# Side-chain swaps in a nanobody against ribosomal protein uS19

The target is small ribosomal subunit protein uS19 from Phocaeicola vulgatus.

Target sequence: MSRSLKKGPYINVKLEKKVLAMNESGKKVVVKTWARASMISPDFVGHTVAVHNGNKFIPVYVTENMVGHKLGEFAPTRTFRGHAGNKKK

Starting nanobody, numbered sequentially along the chain: QVQLQESGGGLVQAGGSLRLSCAASGNISNITFMGWYRQAPGKEREFVAGNHRGYDIYADSVKGRFTISRDNAKNTVYLQMNSLKPEDTAVYYCAAWDRKIRKMYWGQGTQVTVSS

Predicted complex (target, then binder):
């Protein structure tokens, strides 16, 4: 048995419902969330999710490379100038 | 619940072609994304190409060289890789998203090696 059957991947339910509703309507607005631990599914791609980093909401445009990662990975708690270029890709 | 089987990897010279296949089986009625990611040693996994709800999507680095296609009757996605470059060397993973149970399935991967 895989570990996913006992404890499936975490996706924040409120956030997922908003994203799915926007996919159905075709109207996309920025969604604010505190759910840094939520996994990113393919349905999130092309949305902008503003993720709280402990201080402010950081807008994250979701790409295909982000699928399977957690939202918080893209909203760091501190700015580090030496590596800012890595985030542009 | 879902099994993904990749095939078609191998060794090829630069400029050559390969065709990857990924067959999905099991409870596949809620799969809304199928596609390919790749991972080279020491690098992060990156998206290559996929079909999401009937829409084909390509990474910029493969546009014009790779073509994704799907045979819905066989529940199989294909990746035609032309004009291969050494930078395309990686393990290629098939991925599928089941929207109902919120699970991303991954194949075991197939090695593609492009020699110069």
């Amino acid at each position: 048995m895989s570990r996913s059957l006992k404890k499936g991947p975490y996706i924040n339910v409120k956030l997922e419902k908003k994203v799915l509703a926007m996919n159905e309507s075709g109207k996309k607005v920025v969604v604010k969330t505190w759910a840094r631990a939520s996994m990113i599914s393919p349905d999130f791609v092309g949305h902008t999710v503003a993720v709280h980093n402990g201080n402010k909401f950081i807008p994250v445009y979701v790409t295909e490379n982000m699928v399977g990662h957690k939202l918080g990975e893209f909203a760091p708690t501190r700015t580090f100038r030496g590596h800012a270029g890595n985030k542009k890709k | 619940q879902v099994q993904l089987q990749e095939s078609g990897g191998g060794l090829v010279q630069a400029g050559g072609s390969l065709r990857l296949s990924c067959a999905a089986s099991g409870n596949i009625s809620n799969i809304t994304f199928m596609g390919w990611y790749r991972q080279a040693p020491g690098k992060e996994r990156e998206f290559v190409a996929g079909n999401h709800r009937g829409y084909d999507i390509y990474a910029d680095s493969v546009k014009g060289r790779f073509t994704i296609s799907r045979d819905n009757a066989k529940n199989t996605v294909y990746l035609q890789m032309n004009s291969l470059k050494p930078e395309d060397t990686a393990v290629y993973y098939c991925a599928a998203w089941d929207r109902k149970i919120r699970k991303m399935y991954w194949g075991q991967g197939t090695q593609v090696t492009v020699s110069s």

Nothing here is measured in a lab: every structure and every outcome is a computed prediction.

## 1. M104Y

The swap M104Y, in the binder's CDR3, sharply decreases predicted affinity. In the starting design, M104 rests against P42, a helical residue of the target. With tyrosine there, the model finds no reliable placement for the nanobody, so there are no new contacts to read. Methionine is flexible and unbranched, and it may fit beside the proline in a way that a rigid ring cannot. The starting design is the current lead.

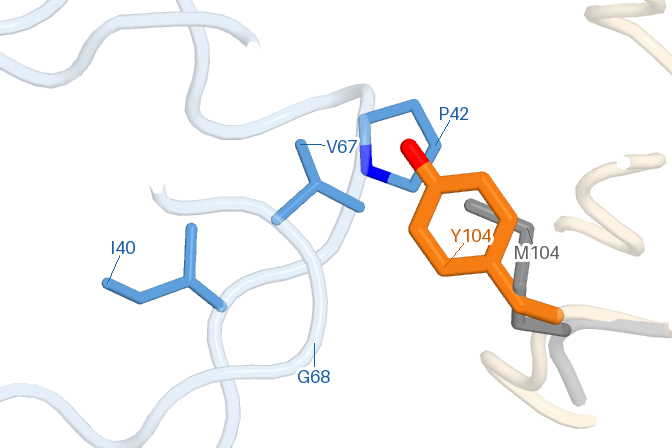
M104Y overlaid on the earlier pose, with the old side chain in gray, the new one in orange, and target residues I40, P42, V67 and G68 in blue. Dashes in these pictures mark polar contacts in a single prediction; the text goes by what most predictions agree on, which may be fewer bonds.

## 2. R99D

Also in CDR3, R99D gives a much poorer predicted binder. The binder's R99 has no consistent partner on the target in the current lead, yet the mutant has no dependable pose. Reversing a charge is a drastic change, but no lost contact accounts for this result.

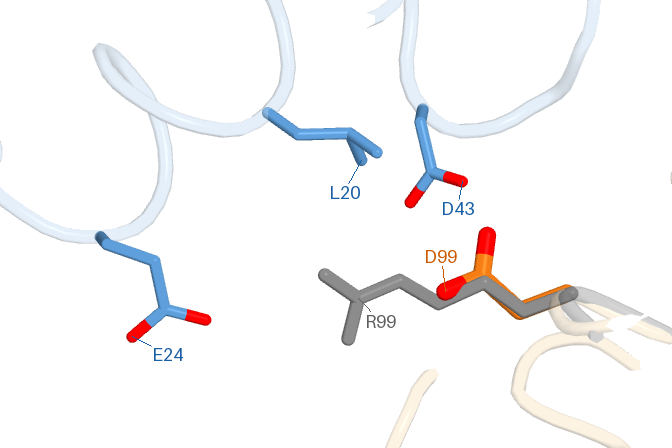
R99D overlaid on the earlier pose, with target residues L20, E24 and D43.

## 3. R53N and I57N

This mutant carries two CDR2 swaps, R53N and I57N, and ranks far lower than the current lead. Before the swaps, the binder's R53 forms a salt bridge with target D43, while its I57 only grazes target E64. Afterward, the binding mode is uncertain. Asparagine has neither the charge of arginine nor the hydrophobic surface of isoleucine, but because both positions change together, we cannot blame either one.

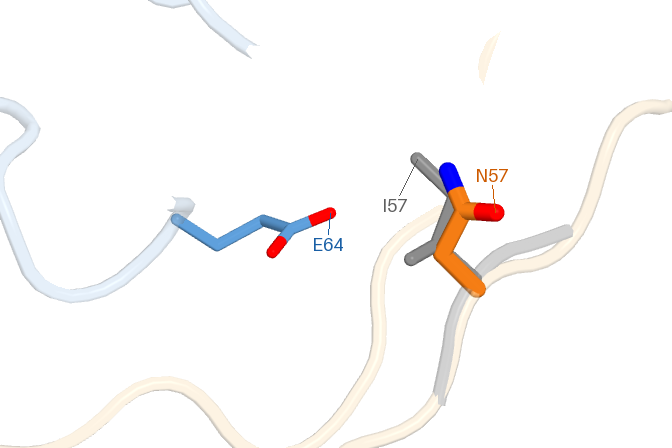
I57N overlaid on the earlier pose, with target residue E64.

## 4. R99N

With R99N, predicted affinity decreases steeply. Again there is no persistent contact to lose, and again the complex cannot be placed with confidence. Asparagine is neutral, so the trouble at binder position 99 seems to go beyond the negative charge that aspartate introduces.

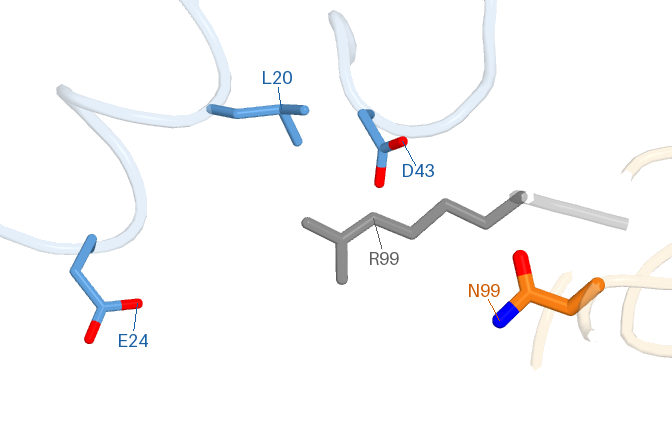
R99N, shown with target residues L20, E24 and D43.

## 5. I57F

The CDR2 swap I57F makes a poorer predicted binder. Phenylalanine only brushes target E64, just as isoleucine does, so the larger side chain gains no useful contact. Meanwhile the nanobody shifts on the target, and its CDR3 residue R102 stops packing against target E16. That loss may contribute to the decline, though the contacts do not show why the pose moves. Notice that a swap in one loop can cost a contact in another.

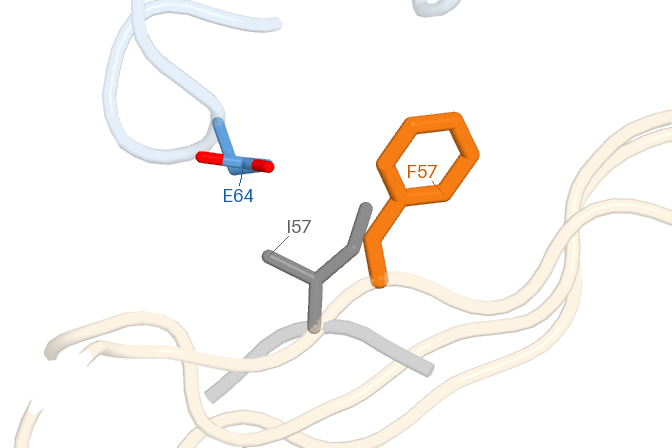
I57F, shown with target residue E64.

## 6. F33Y

F33Y, in CDR1, ranks lower than the current lead. The binder's F33 lies against target P42, a typical pairing of an aromatic face with a proline ring. Tyrosine keeps the ring and adds only a hydroxyl, yet the mutant's pose is unreliable. One possible reading is that this spot has little tolerance for an added polar group.

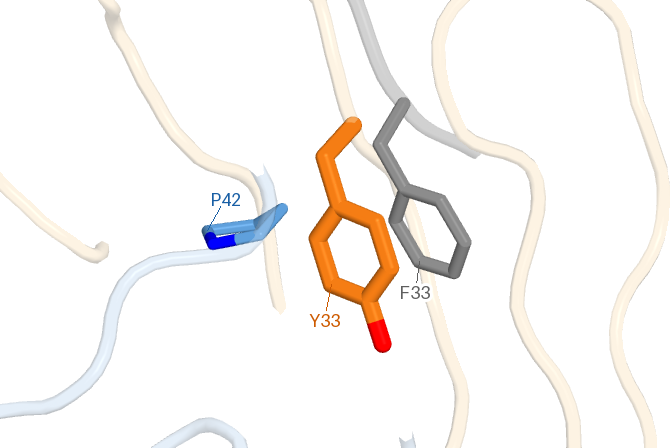
F33Y, shown with target residue P42.

## 7. R99Y and R102N

Together, the CDR3 swaps R99Y and R102N cause a large decrease in predicted affinity. In the current lead, the binder's R102 does two jobs: it packs against target I11 and E16, and its charged tip forms a salt bridge with E16. Asparagine is too short and too neutral to be a likely substitute, and no clear pose emerges. However, the mutant also removes R99, whose replacement alone has already proved costly, so the effect of R102N cannot be separated out.

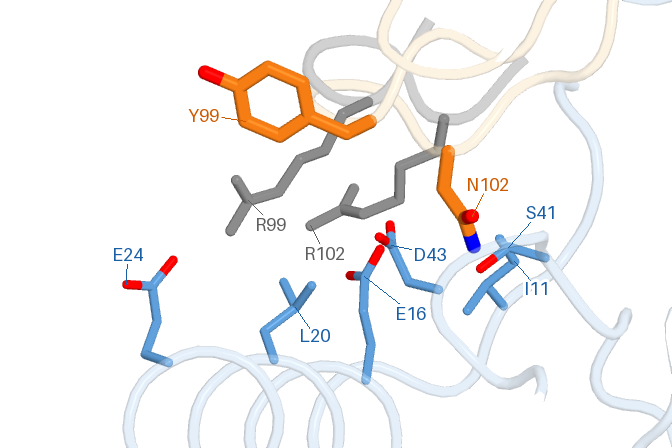
R99Y and R102N overlaid on the earlier pose, with target residues I11, E16, L20, E24, S41 and D43.

## 8. R99K

The R99K mutant is a far poorer predicted binder. Lysine preserves the positive charge at this CDR3 position, but the model still cannot settle on a pose. Charge alone therefore seems insufficient. Arginine reaches farther and offers a flat group with several hydrogen bond donors, and either feature could matter, although the current lead's contacts do not tell us which.

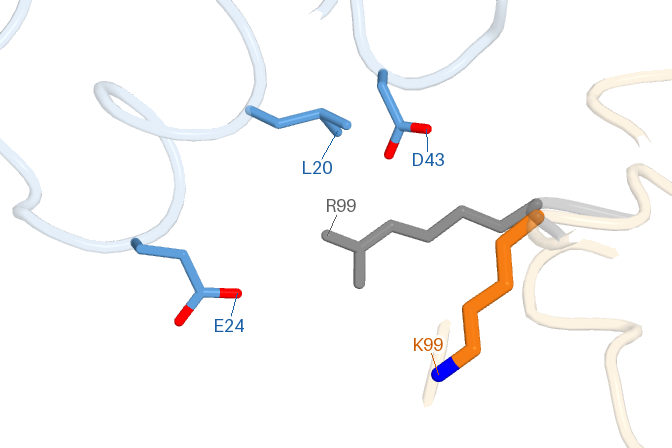
R99K overlaid on the earlier pose, with target residues L20, E24 and D43.

## 9. W97N and R99Q

Pairing W97N with R99Q in CDR3 sends the design far down the ranking. The binder's W97 is central to the current lead's interface: it lies against target I11, S41 and P42 and makes a hydrogen bond to D43. A small amide is unlikely to cover that surface, and the mutant has no trustworthy pose. Since R99 is replaced too, either swap could be responsible.

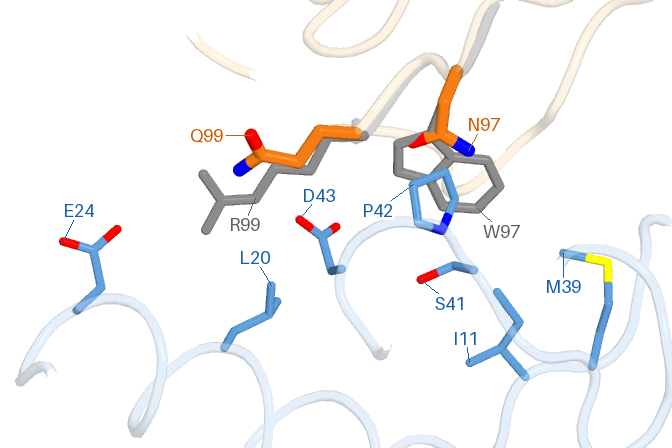
W97N and R99Q overlaid on the earlier pose, with target residues including I11, S41, P42 and D43.

## 10. W97Q and K103Q

Predicted affinity decreases greatly when W97Q is combined with K103Q, both in CDR3. The binder's K103 has no lasting contact with the target, whereas W97 has several, and the mutant cannot be positioned reliably. Glutamine can form hydrogen bonds but lacks a broad ring to lay over target I11 and P42. That makes W97Q the likelier cause, though this pair does not isolate it.

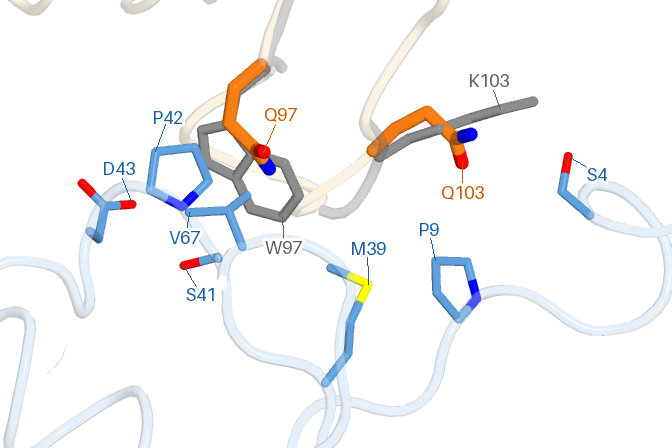
W97Q and K103Q overlaid on the earlier pose, with target residues including P9, M39, S41, P42 and D43.

## 11. F33R and W97D

F33R in CDR1 and W97D in CDR3 yield a much poorer predicted binder. Both original side chains are aromatic and both press against target P42. Their replacements are charged, and the predicted complex is no longer well defined. Burying charges against a nonpolar ring generally carries a cost because they must shed water, which is a plausible explanation for the pair as a whole.

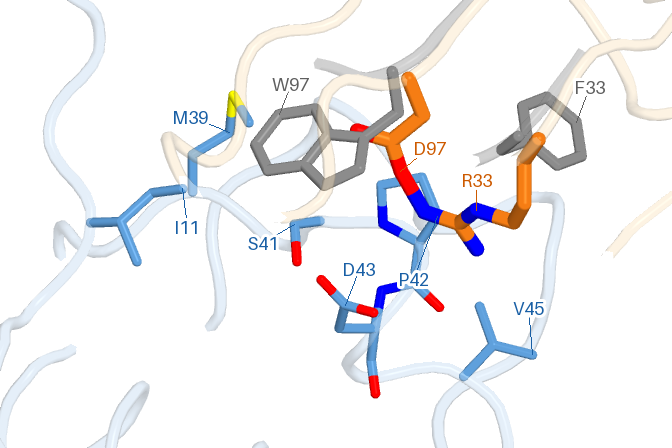
F33R and W97D overlaid on the earlier pose, with target residues including I11, S41, P42 and D43.

## 12. W97I and M104V

The CDR3 double mutant W97I and M104V ranks far lower. Here two binder residues that contact target P42 stay hydrophobic but become smaller and branched near the backbone. No convincing pose results. Hydrophobicity by itself appears not to be enough: reach and shape probably matter at one or both positions.

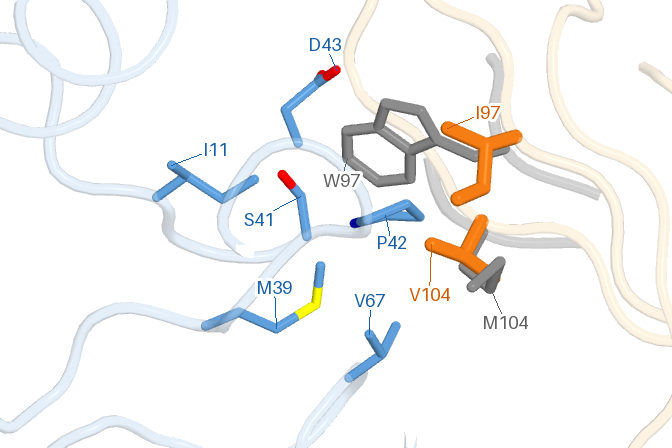
W97I and M104V overlaid on the earlier pose, with target residues including I11, M39, P42 and V67.

## 13. R53L

With the CDR2 swap R53L, predicted affinity increases. The binder's R53 had formed a salt bridge with target D43, and leucine makes no regular target contact in its place. But D43 is not left unpaired, because the binder's R99 now forms a salt bridge with it.

A reasonable inference is that the two arginines compete for one carboxylate, and that the arrangement using R99 is more favorable. This could also help explain the sensitivity of position 99. The earlier R53N mutant removed the same arginine and ranked far lower, but it also carried I57N, so we cannot tell whether leucine specifically is needed. The R53L mutant becomes the current lead.

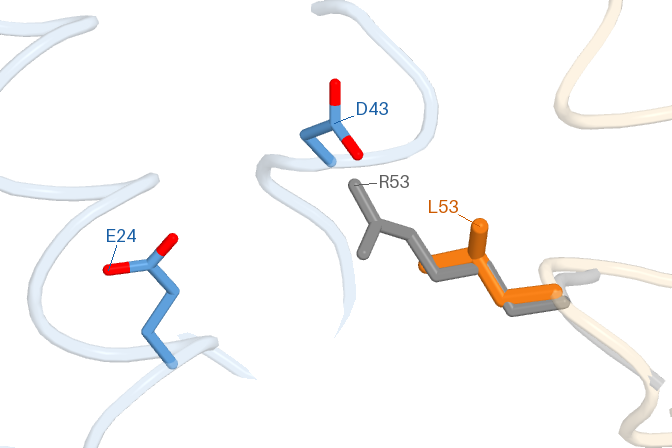
R53L, shown with target residues E24 and D43.

## 14. W97D

On the R53L background, W97D decreases predicted affinity by a wide margin. In this lead, the binder's W97 covers target I11, M39, S41 and P42. With aspartate there, the nanobody has no secure placement. This time the swap stands alone, so the loss belongs to position 97. It probably reflects the removal of a large packing surface, perhaps worsened by a negative charge near target D43.

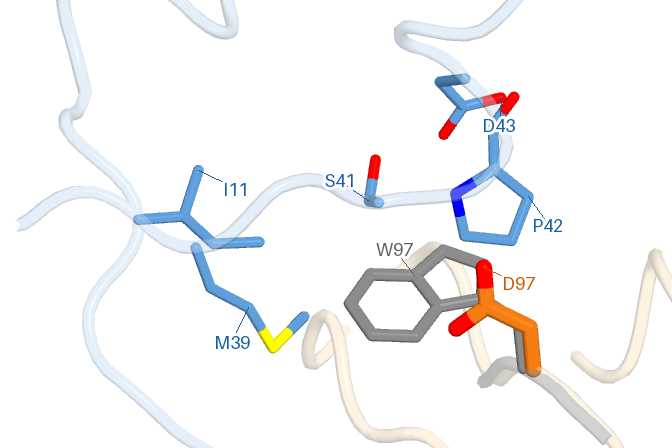
W97D overlaid on the earlier pose, with target residues I11, M39, S41, P42 and D43.

## 15. W97N

W97N, also made alone on the current lead, ranks far lower. The tryptophan's contacts with target I11, M39, S41 and P42 again give way to an unresolved pose. Asparagine is about the size of aspartate but uncharged, so charge repulsion cannot be the whole explanation. What both swaps take from this CDR3 position is a broad aromatic face.

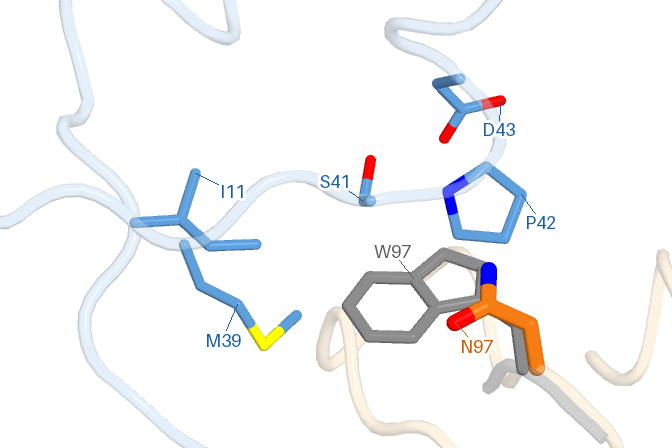
W97N overlaid on the earlier pose, with target residues I11, M39, S41, P42 and D43.

## 16. W97Y and K103Q

Combining W97Y and K103Q in CDR3 gives a better predicted binder than the current lead. The binder's Y97 keeps the packing against target I11, S41 and P42, though it gives up M39. Q103 lightly touches the target's loop residues K6 and P9, where K103 had no stable contact. Nearby, the binder's M104 leaves target P42 and gains contact with V67.

Tyrosine presumably preserves the flat ring that the other swaps at position 97 remove, and glutamine may be more comfortable than lysine near the positive charge of target K6. Neither swap is tested alone, so the gain belongs to the pair, and both are carried forward.

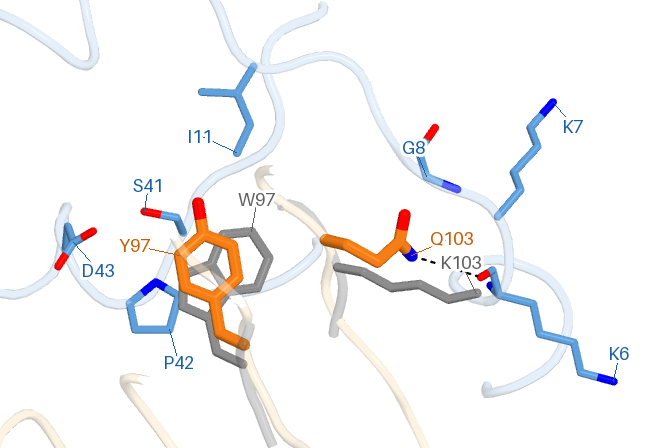
W97Y and K103Q, shown with target residues including K6, I11, S41, P42 and D43.

## The final design

The best design overall carries R53L, W97Y and K103Q. It ranks far higher than the starting nanobody, and its predicted interface is moderately confident.

Final sequence: QVQLQESGGGLVQAGGSLRLSCAASGNISNITFMGWYRQAPGKEREFVAGNHLGYDIYADSVKGRFTISRDNAKNTVYLQMNSLKPEDTAVYYCAAYDRKIRQMYWGQGTQVTVSS

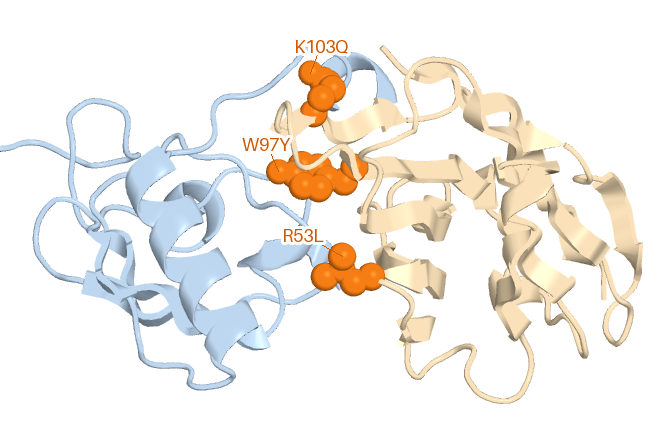
The whole final complex, with the target in pale blue, the binder in pale orange, and the side chains that differ from the start as orange spheres.

## What the predictions favor against uS19

The predictions favor ring-shaped side chains around target P42. The binder's F33, H52 and Y97 all contact it, and Y97 extends over target I11 and S41. Position 97 appears to need an aromatic residue, with tryptophan and tyrosine both compatible, while position 33 does better with phenylalanine than tyrosine. A flexible methionine at binder position 104 lies against target M39 and V67.

Two target carboxylates each pair with a binder arginine: D43 with R99, supported by a hydrogen bond from H52, and E16 with R102, which also contacts target I11. Leucine is preferred to arginine at binder position 53, and glutamine at 103 is favored in combination with Y97.

The binder's framework supplies the rest. Y37 hydrogen bonds to the backbone of target E64, R45 hydrogen bonds to the V67 backbone and to H69, and F47 lies against E64 while making a backbone hydrogen bond with N65. These positions are never varied, so their preferences are untested.

The predictions argue against small polar or acidic residues at binder position 97, tyrosine at 33 or 104, phenylalanine at 57, and every replacement tried for R99, even lysine.